# Reading an Acidic Helix: A Minibinder Against a RelE/ParE-Family Toxin

The most distinctive feature of this site was a single aspartate, set on a target helix among greasy neighbors and within reach of several binder residues at once. The target was a RelE/ParE-family toxin from Pseudomonadota, the toxin half of a toxin-antitoxin pair. The binder was a 79-residue minibinder.

Target sequence: MPHPFRINIAPLAEWTLKDIESFKSATIGAKLAAEFVDQLFLDSLAAISEDPTRYRFNHHLSQRGLSVRERLDPDSEYRMLCEFDGETIQVLMFCSMKQDFDTTLYRYQILK

Starting design, the first template: PFVKLPPVVIAPSGRRIDLYLSPKTRKLLILVDGRLPVVVDVPEELADKVNAVVEVDDDGRITRAYFEDSDIELEVEVN

Computed backbone of the complex, before any changes:
């Protein structure tokens, strides 16, 4: 069996998960929001560590010359963005599948 | 959410150990050399601790996990 890939979790990923938890807390309360975000994160890590190449490149970012893959989670309606260089998976951020992607990238200073 | 704990490297082999704590769910995520994550439950008595220690064997498998100011060891399930 192949060795698991290395995973690095970027500070932006932590930041975006914190923002999602804060947003969900207003509707489902603090405990359920924490559980929601933790499950999204752990499910995403398990999936990407199995085989990051299963996940397509984000078309919006590809048009800007960025090779960033995305894992969509329809149950939560969120996505994970990551990079993979053949050895290391860089978990970059989490964001809504329904939110305007350009606005999200601008908010986190990805497109200036 | 999972928040990275301060870097504490106890592994004598130079292995990188990354720790993330989710205080509201009381779960600790451990990555040894960035590899497949291991999640352990943190007892409520330890929820405010930040100086975790993780010991690994020669294969990088976790053998012990605990917080420095506590005699309580965390239960680690190895798969």
């Amino acid at each position: 069996m192949p060795h698991p890939f290395r995973i690095n979790i970027a500070p932006l990923a932590e930041w975006t998960l914190k923002d999602i938890e804060s947003f969900k807390s207003a509707t489902i309360g603090a405990k359920l929001a924490a559980e929601f975000v933790d499950q999204l994160f752990l499910d995403s890590l398990a999936a990407i560590s199995e085989d990051p190449t299963r996940y397509r490149f984000n078309h919006h970012l590809s048009q800007r010359g960025l090779s960033v893959r995305e894992r969509l989670d329809p149950d939560s309606e969120y996505r994970m963005l990551c990079e993979f260089d053949g050895e290391t998976i860089q978990v970059l951020m989490f964001c809504s599948m329904k939110q305007d992607f350009d606005t999200t990238l601008y908010r986190y200073q990805i497109l200036k | 959410p999972f928040v990275k704990l301060p870097p504490v490297v106890i592994a004598p082999s130079g292995r990188r150990i990354d720790l993330y704590l989710s205080p509201k769910t009381r779960k600790l995520l451990i990555l040894v050399d960035g590899r497949l994550p291991v999640v352990v439950d943190v007892p409520e008595e330890l929820a405010d601790k930040v100086n975790a220690v993780v010991e690994v064997d020669d294969d990088g498998r976790i053998t012990r996990a605990y917080f420095e100011d506590s005699d309580i060891e965390l239960e680690v399930e190895v798969n």

That aspartate was the target's D38. In the starting model, the binder's S22 and T25 both hydrogen-bonded to it, while the binder's F2 packed against it and the neighboring F41 and L42. Further along the helices lay a second acidic patch, E14 and E21, met by the binder's K4 and K24. The other side of the site was a strand and loop, running from the target's M1 to I9, which faced the binder's third strand.

Everything reported here was computed, not measured: a predictive model supplied the structures and also judged each interface, and no binding experiment stood behind either.

## The aspartate loop and the third strand

The first candidate carried two changes, T25→R in the loop beside D38 and P37→N on the third strand. The pair was strongly disfavored by the calculation, and the template stayed as it was. T25 had hydrogen-bonded to D38 and packed on the target's A34 and E35; P37 had packed on the target's I7. The model no longer placed the binder with any confidence, so the new contacts could not be read. A long, charged side chain may have suited the space around T25 poorly, but the two changes were not separated.

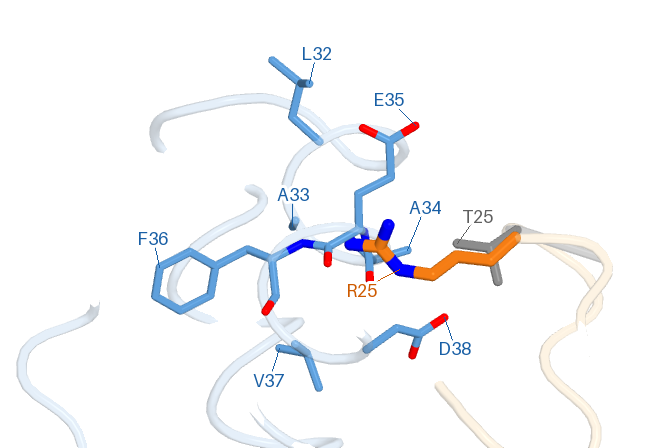
Close-up of T25→R laid onto the template's pose, near target residues A34, E35 and D38, with the old side chain gray, the new one orange and the target blue. These views use one predicted model apiece and draw its polar contacts as dashes; the text counts only contacts that most of the models share.

Next came R16→N in a loop, Y20→M on the first strand and R35→L on the third. The calculation was indifferent to the trio, which was not carried forward. M20 kept Y20's packing on the target's I9 and added E14 and F41. L35 packed on the target's R6, where R35 had placed a like charge. N16 lost only a marginal contact. Against these gains, the binder's L36 let go of the target's P4, so the contacts offered no clear verdict.

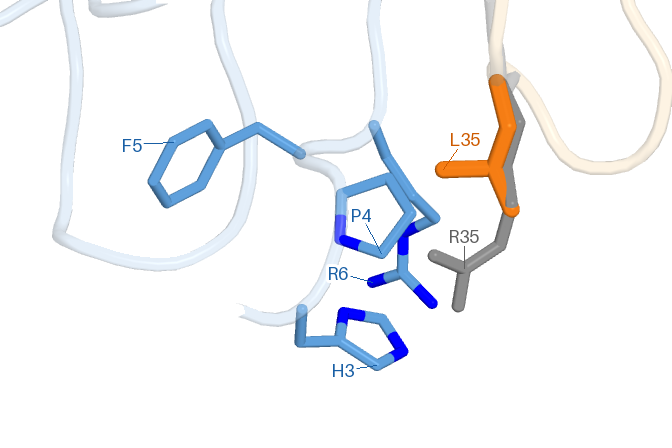
Close-up of R35→L beside target residues H3, P4, F5 and R6.

F2→Y tested the aromatic residue near the binder's start. It came out level with the template, which was kept. Y2 packed on the same three target residues as F2 had: D38, F41 and L42. The likely reason is that the aromatic ring was preserved, and the added hydroxyl made no new contact there.

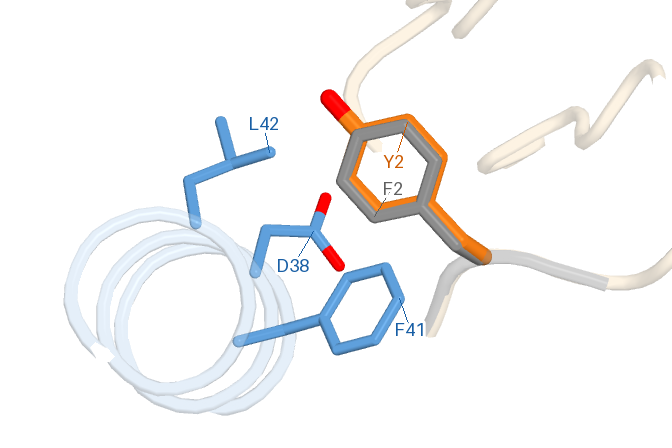
Close-up of F2→Y beside target residues D38, F41 and L42.

P37→V then revisited the third strand on its own. This too was neither favored nor disfavored, and the proline remained. V37 lost the steady packing on the target's I7, and L36 again lost P4, while the binder's L29 gained packing on the target's L42. Valine is about as small and greasy as proline, which may explain why so little changed overall.

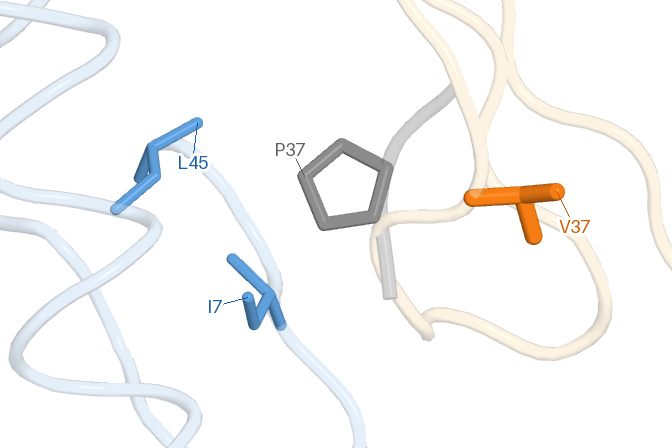
Close-up of P37→V beside target residues I7 and L45.

## The lysines and the acidic patch

K24 sat in a loop over the acidic patch, with a salt bridge to the target's E21, packing on A30 and A34, and a backbone hydrogen bond to K31. K24→N made no real difference by the calculation, and the template was unchanged. Only the packing on A34 survived. The predicted interface apparently did not depend on the salt bridge alone.

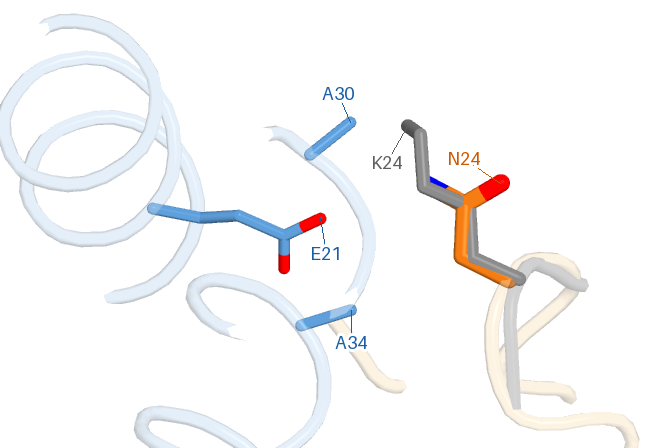
Close-up of K24→N beside target residues E21, A30 and A34.

The following candidate combined K4→H, in the loop near the target's E14, with S22→K, on the first strand facing D38. Together they were strongly disfavored by the calculation, and neither was kept. K4 had held E14 through its backbone, and S22 had hydrogen-bonded to D38. The binder's placement became too uncertain to interpret. Lysine is much longer than serine and may have crowded this spot, though its charge alone should have suited D38, and the histidine cannot be excluded as the cause.

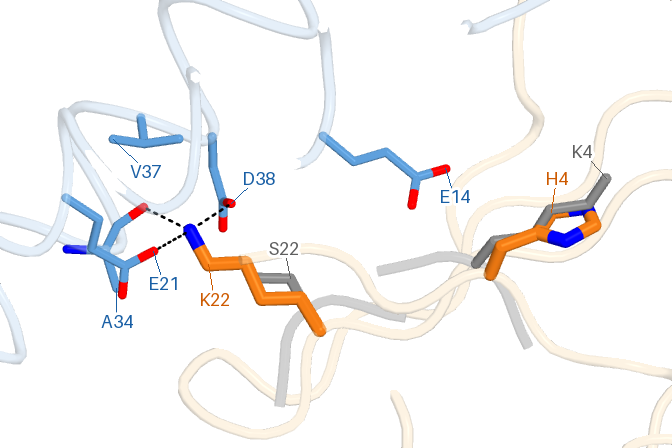
Close-up of S22→K and K4→H near target residues E14, E21 and D38.

K24→R was then paired with L31→I on the second strand. The calculation rated the pair on a par with the template, which stood. R24 packed on the target's A30, K31 and A34, but the salt bridge and backbone bond of K24 were no longer seen. I31 gave up L31's packing on I7 for a marginal contact with I9. Arginine keeps lysine's positive charge, which probably limited any cost.

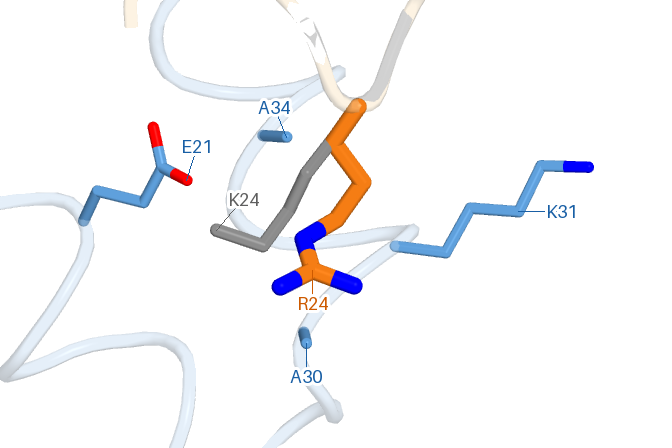
Close-up of K24→R beside target residues E21, A30, K31 and A34.

## The third strand against the target's loop

P37→I came together with K49→R, the latter in a loop away from the target. The pair was favored by the calculation and became the new template. I37 packed on the target's H3 instead of I7, while K49 and R49 alike made no steady contact. Some packing elsewhere was lost, P1 on L17 and L36 on P4. Isoleucine's greater bulk may have helped at the strand, but the pairing leaves the credit unassigned.

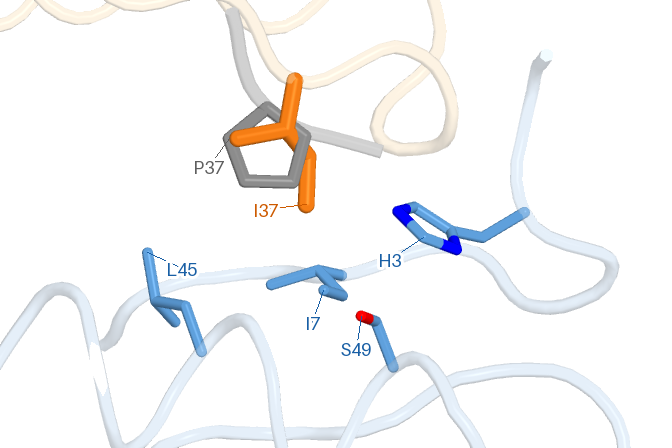
Close-up of P37→I beside target residues H3, I7, L45 and S49.

On this template, three third-strand changes were made at once: R35→K, I37→L and V39→G. The set was disfavored by the calculation and dropped. R35 had shared a backbone-to-backbone hydrogen bond with H3 and packed on F5; K35 made only marginal contact with P4 and F5. L37 no longer held H3, and G39 lost V39's packing on L42, although L29 picked up that residue. Glycine has no side chain to pack, a probable part of the loss, but not one that can be isolated.

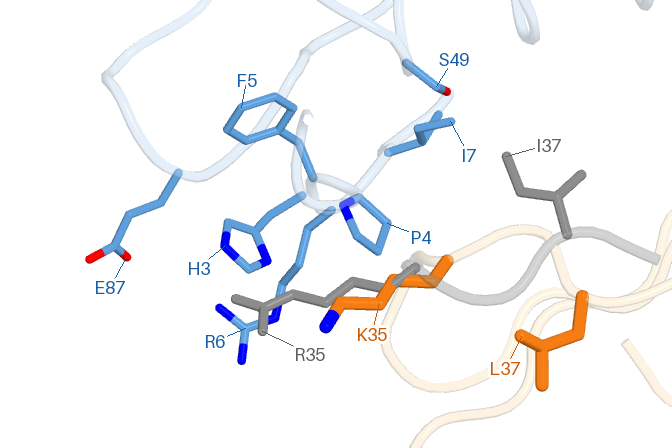
Close-up of R35→K and I37→L beside target residues H3, P4, F5, R6 and I7.

V32→Q altered a second-strand residue that had no steady contact with the target. By the calculation it was disfavored, and valine was retained. Q32 made no steady contact either. Elsewhere, P1 regained L17, L29 gained L42 and R35 gained P4, while V39 lost L42. These contacts do not explain the result; putting a polar side chain in place of a greasy one may have affected the binder itself.

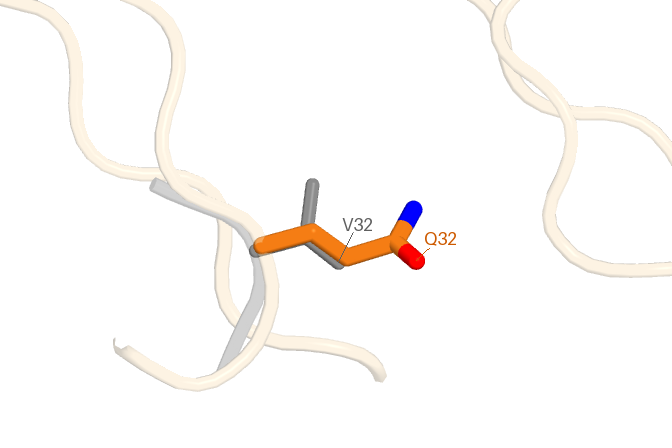
Close-up of V32→Q, with no target residue close enough to be drawn.

## The polar loops and the binder's ends

The next candidate changed three residues along the polar side of the interface: S22→T, T25→E and D33→N. This was strongly disfavored by the calculation, and the template held. S22 and T25 had both hydrogen-bonded to D38, and D33 had met the target's R6 through its backbone. The model lost confidence in the binder's position, leaving no new contacts to read. A glutamate at 25 would bring negative charge toward D38 and E35, a plausible source of trouble, though the other two changes may have contributed.

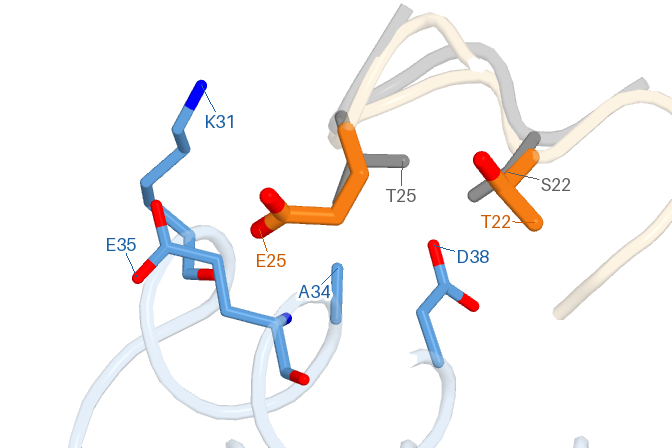
Close-up of T25→E and S22→T laid onto the template's pose, near target residues K31, A34, E35 and D38.

P1→S, at the binder's first residue, was joined by R15→H in a loop and L36→R on the third strand. The calculation favored the combination, which became the template. P1 had packed on the target's K18 and E21; S1 packed on L17 and hydrogen-bonded to E21 through both its backbone and its side chain. R36 packed on the target's P2, where L36 had made marginal contact, and position 15 touched nothing before or after. Serine's polar group suits an acidic partner, a reasonable but unisolated explanation.

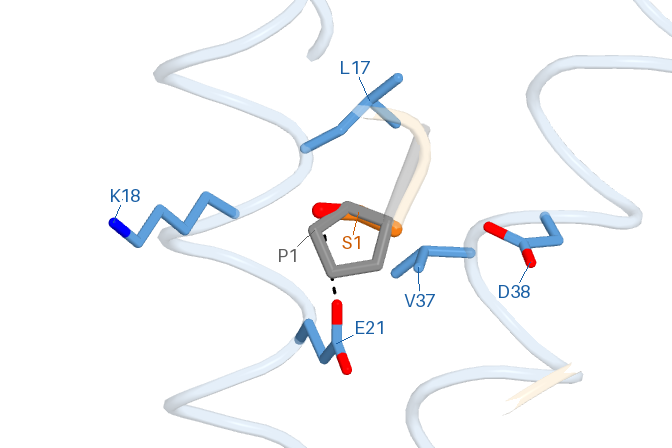
Close-up of P1→S beside target residues L17, K18 and E21.

N79→V changed the binder's other end. The outcome was a tie by the calculation, so N79 stayed. Both side chains made only marginal contact with the target's M1, which fits a position with little influence on the predicted interface.

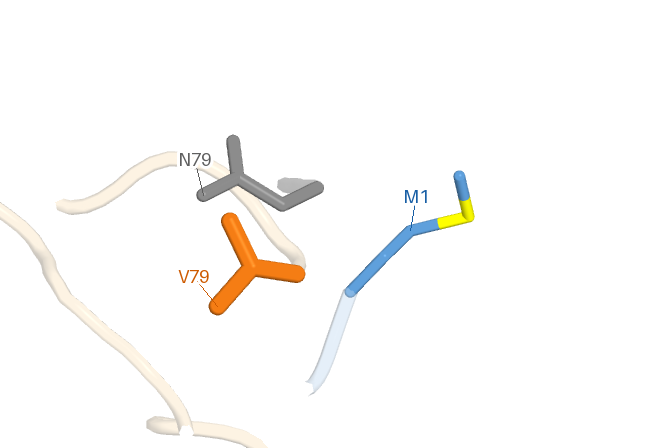
Close-up of N79→V beside target residue M1.

V50→T was a single change in a loop clear of the target. It was favored by the calculation and carried forward. Neither side chain made steady contact with the target, and R36's packing on P2 disappeared. The contacts do not account for the gain.

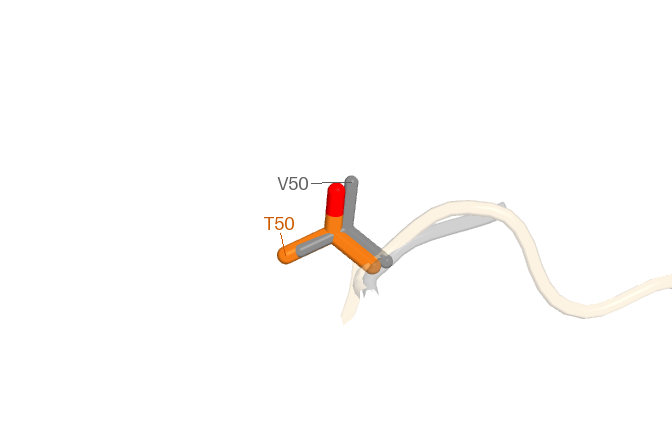
Close-up of V50→T, with no target residue close enough to be drawn.

## Charge at the helix, reach at the strand

K24→D reversed the charge over the acidic patch. The calculation disfavored it, and the lysine was kept. D24 still packed on A34, but the salt bridge gave way to a like charge close to the target's E21. Repulsion is the likely reason, since neutral asparagine at this position had carried no clear penalty.

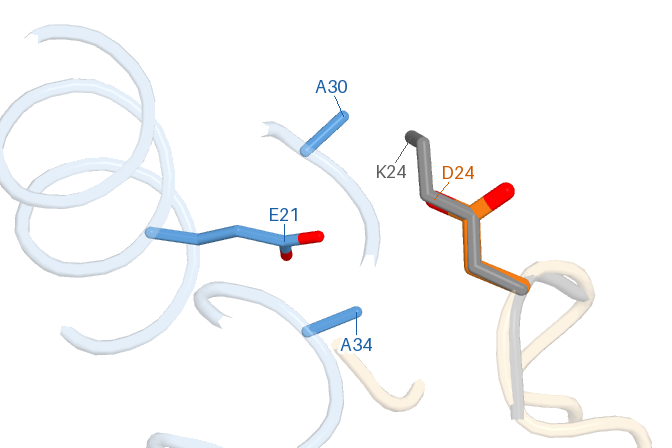
Close-up of K24→D beside target residues E21, A30 and A34.

R35→S shortened the third-strand arginine. The change was disfavored by the calculation and not adopted. S35 kept the backbone-to-backbone bond with H3 but lost the packing on F5 and R6. Serine was probably too small to cover them.

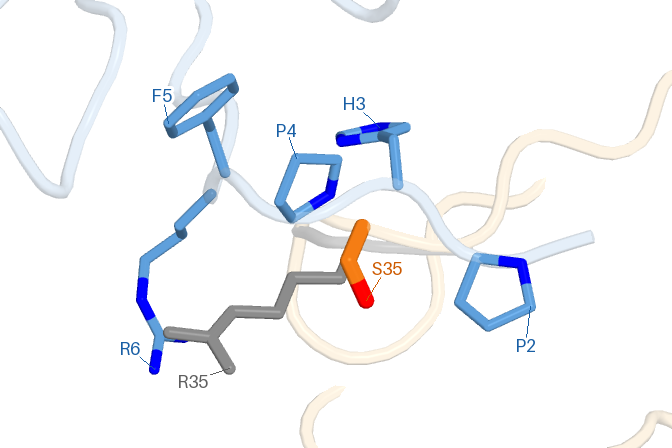
Close-up of R35→S beside target residues H3, P4, F5 and R6.

R35→N put a different short polar residue in the same place. It, too, was disfavored by the calculation, leaving the arginine in the template. Again the bond to H3 survived and the packing on F5 and R6 did not. The shared loss suggests that the arginine's length mattered here.

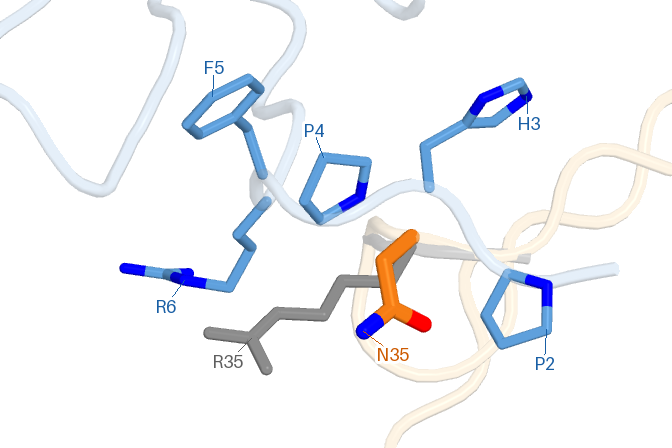
Close-up of R35→N beside target residues H3, P4, F5 and R6.

S1→F, I10→G and S22→N were tried together. The calculation disfavored the trio, and the template was retained. F1 packed broadly on E14, L17, K18 and E21 and kept the backbone bond to E21, but lost the side-chain bond. N22 still hydrogen-bonded to D38, and position 10 touched nothing in either version. Elsewhere, K4 lost E14, K24 lost A30 and D33 lost R6. More packing at one end evidently did not offset the other effects, whichever change caused them.

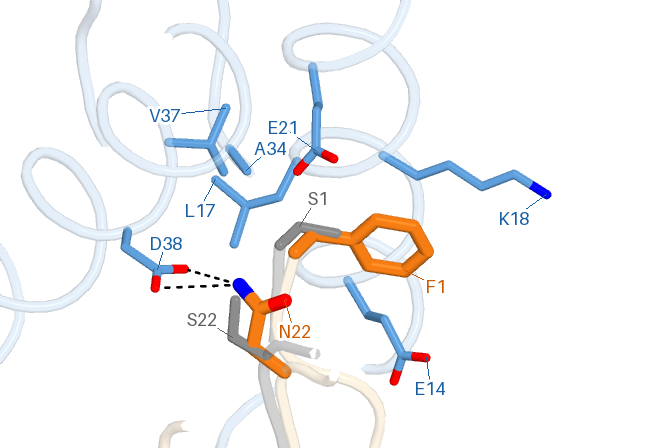
Close-up of S1→F and S22→N near target residues E14, L17, K18, E21 and D38.

The template that carried V50→T was therefore the best design overall. It differed from the start by P1→S, R15→H, L36→R, P37→I, K49→R and V50→T, and was strongly favored over it by the calculation, with a confidently predicted interface.

Final design: SFVKLPPVVIAPSGHRIDLYLSPKTRKLLILVDGRRIVVVDVPEELADRTNAVVEVDDDGRITRAYFEDSDIELEVEVN

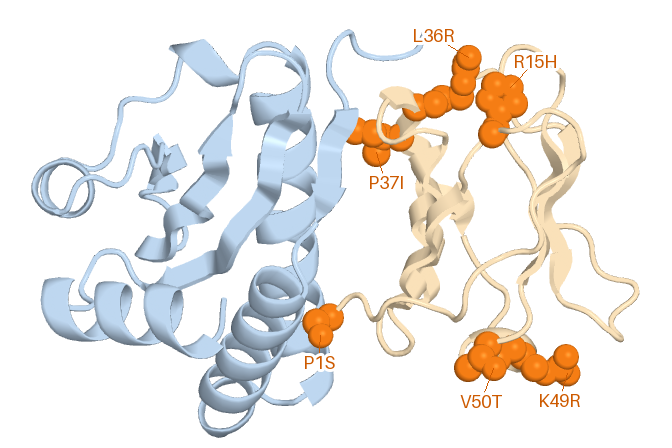
The whole final complex, with the target pale blue, the binder pale orange and the side chains that differ from the start shown as orange spheres.

## What this target wants from a binder

Around the target's D38, the predictions favor small hydroxyl side chains at binder positions 22 and 25, with an aromatic ring at position 2; phenylalanine and tyrosine served equally well. Charged replacements at 25 appeared only in strongly disfavored combinations, so they are best avoided, with the caution that none was tested alone.

Over E21, the predictions favor keeping negative charge away from position 24. Lysine, asparagine and, in a pair, arginine were all tolerated there; aspartate was not. At position 1, serine's hydrogen bonds to E21 accompanied a gain, and phenylalanine's wider packing accompanied a loss, both within combinations.

Against the target's H3, F5 and R6, the refined design favored arginine at position 35, despite the like charge of R6. Serine and asparagine were each disfavored alone. Leucine had been tolerated earlier, but in a different template and alongside other changes. At position 37, isoleucine came with a gain, although never by itself, and valine alone was neutral. Valine at 39 supplied packing on L42 that glycine could not.

Finally, positions 32 and 50 shifted the verdict without touching the target. The predictions favor valine at the first and threonine at the second, for reasons the contacts leave open.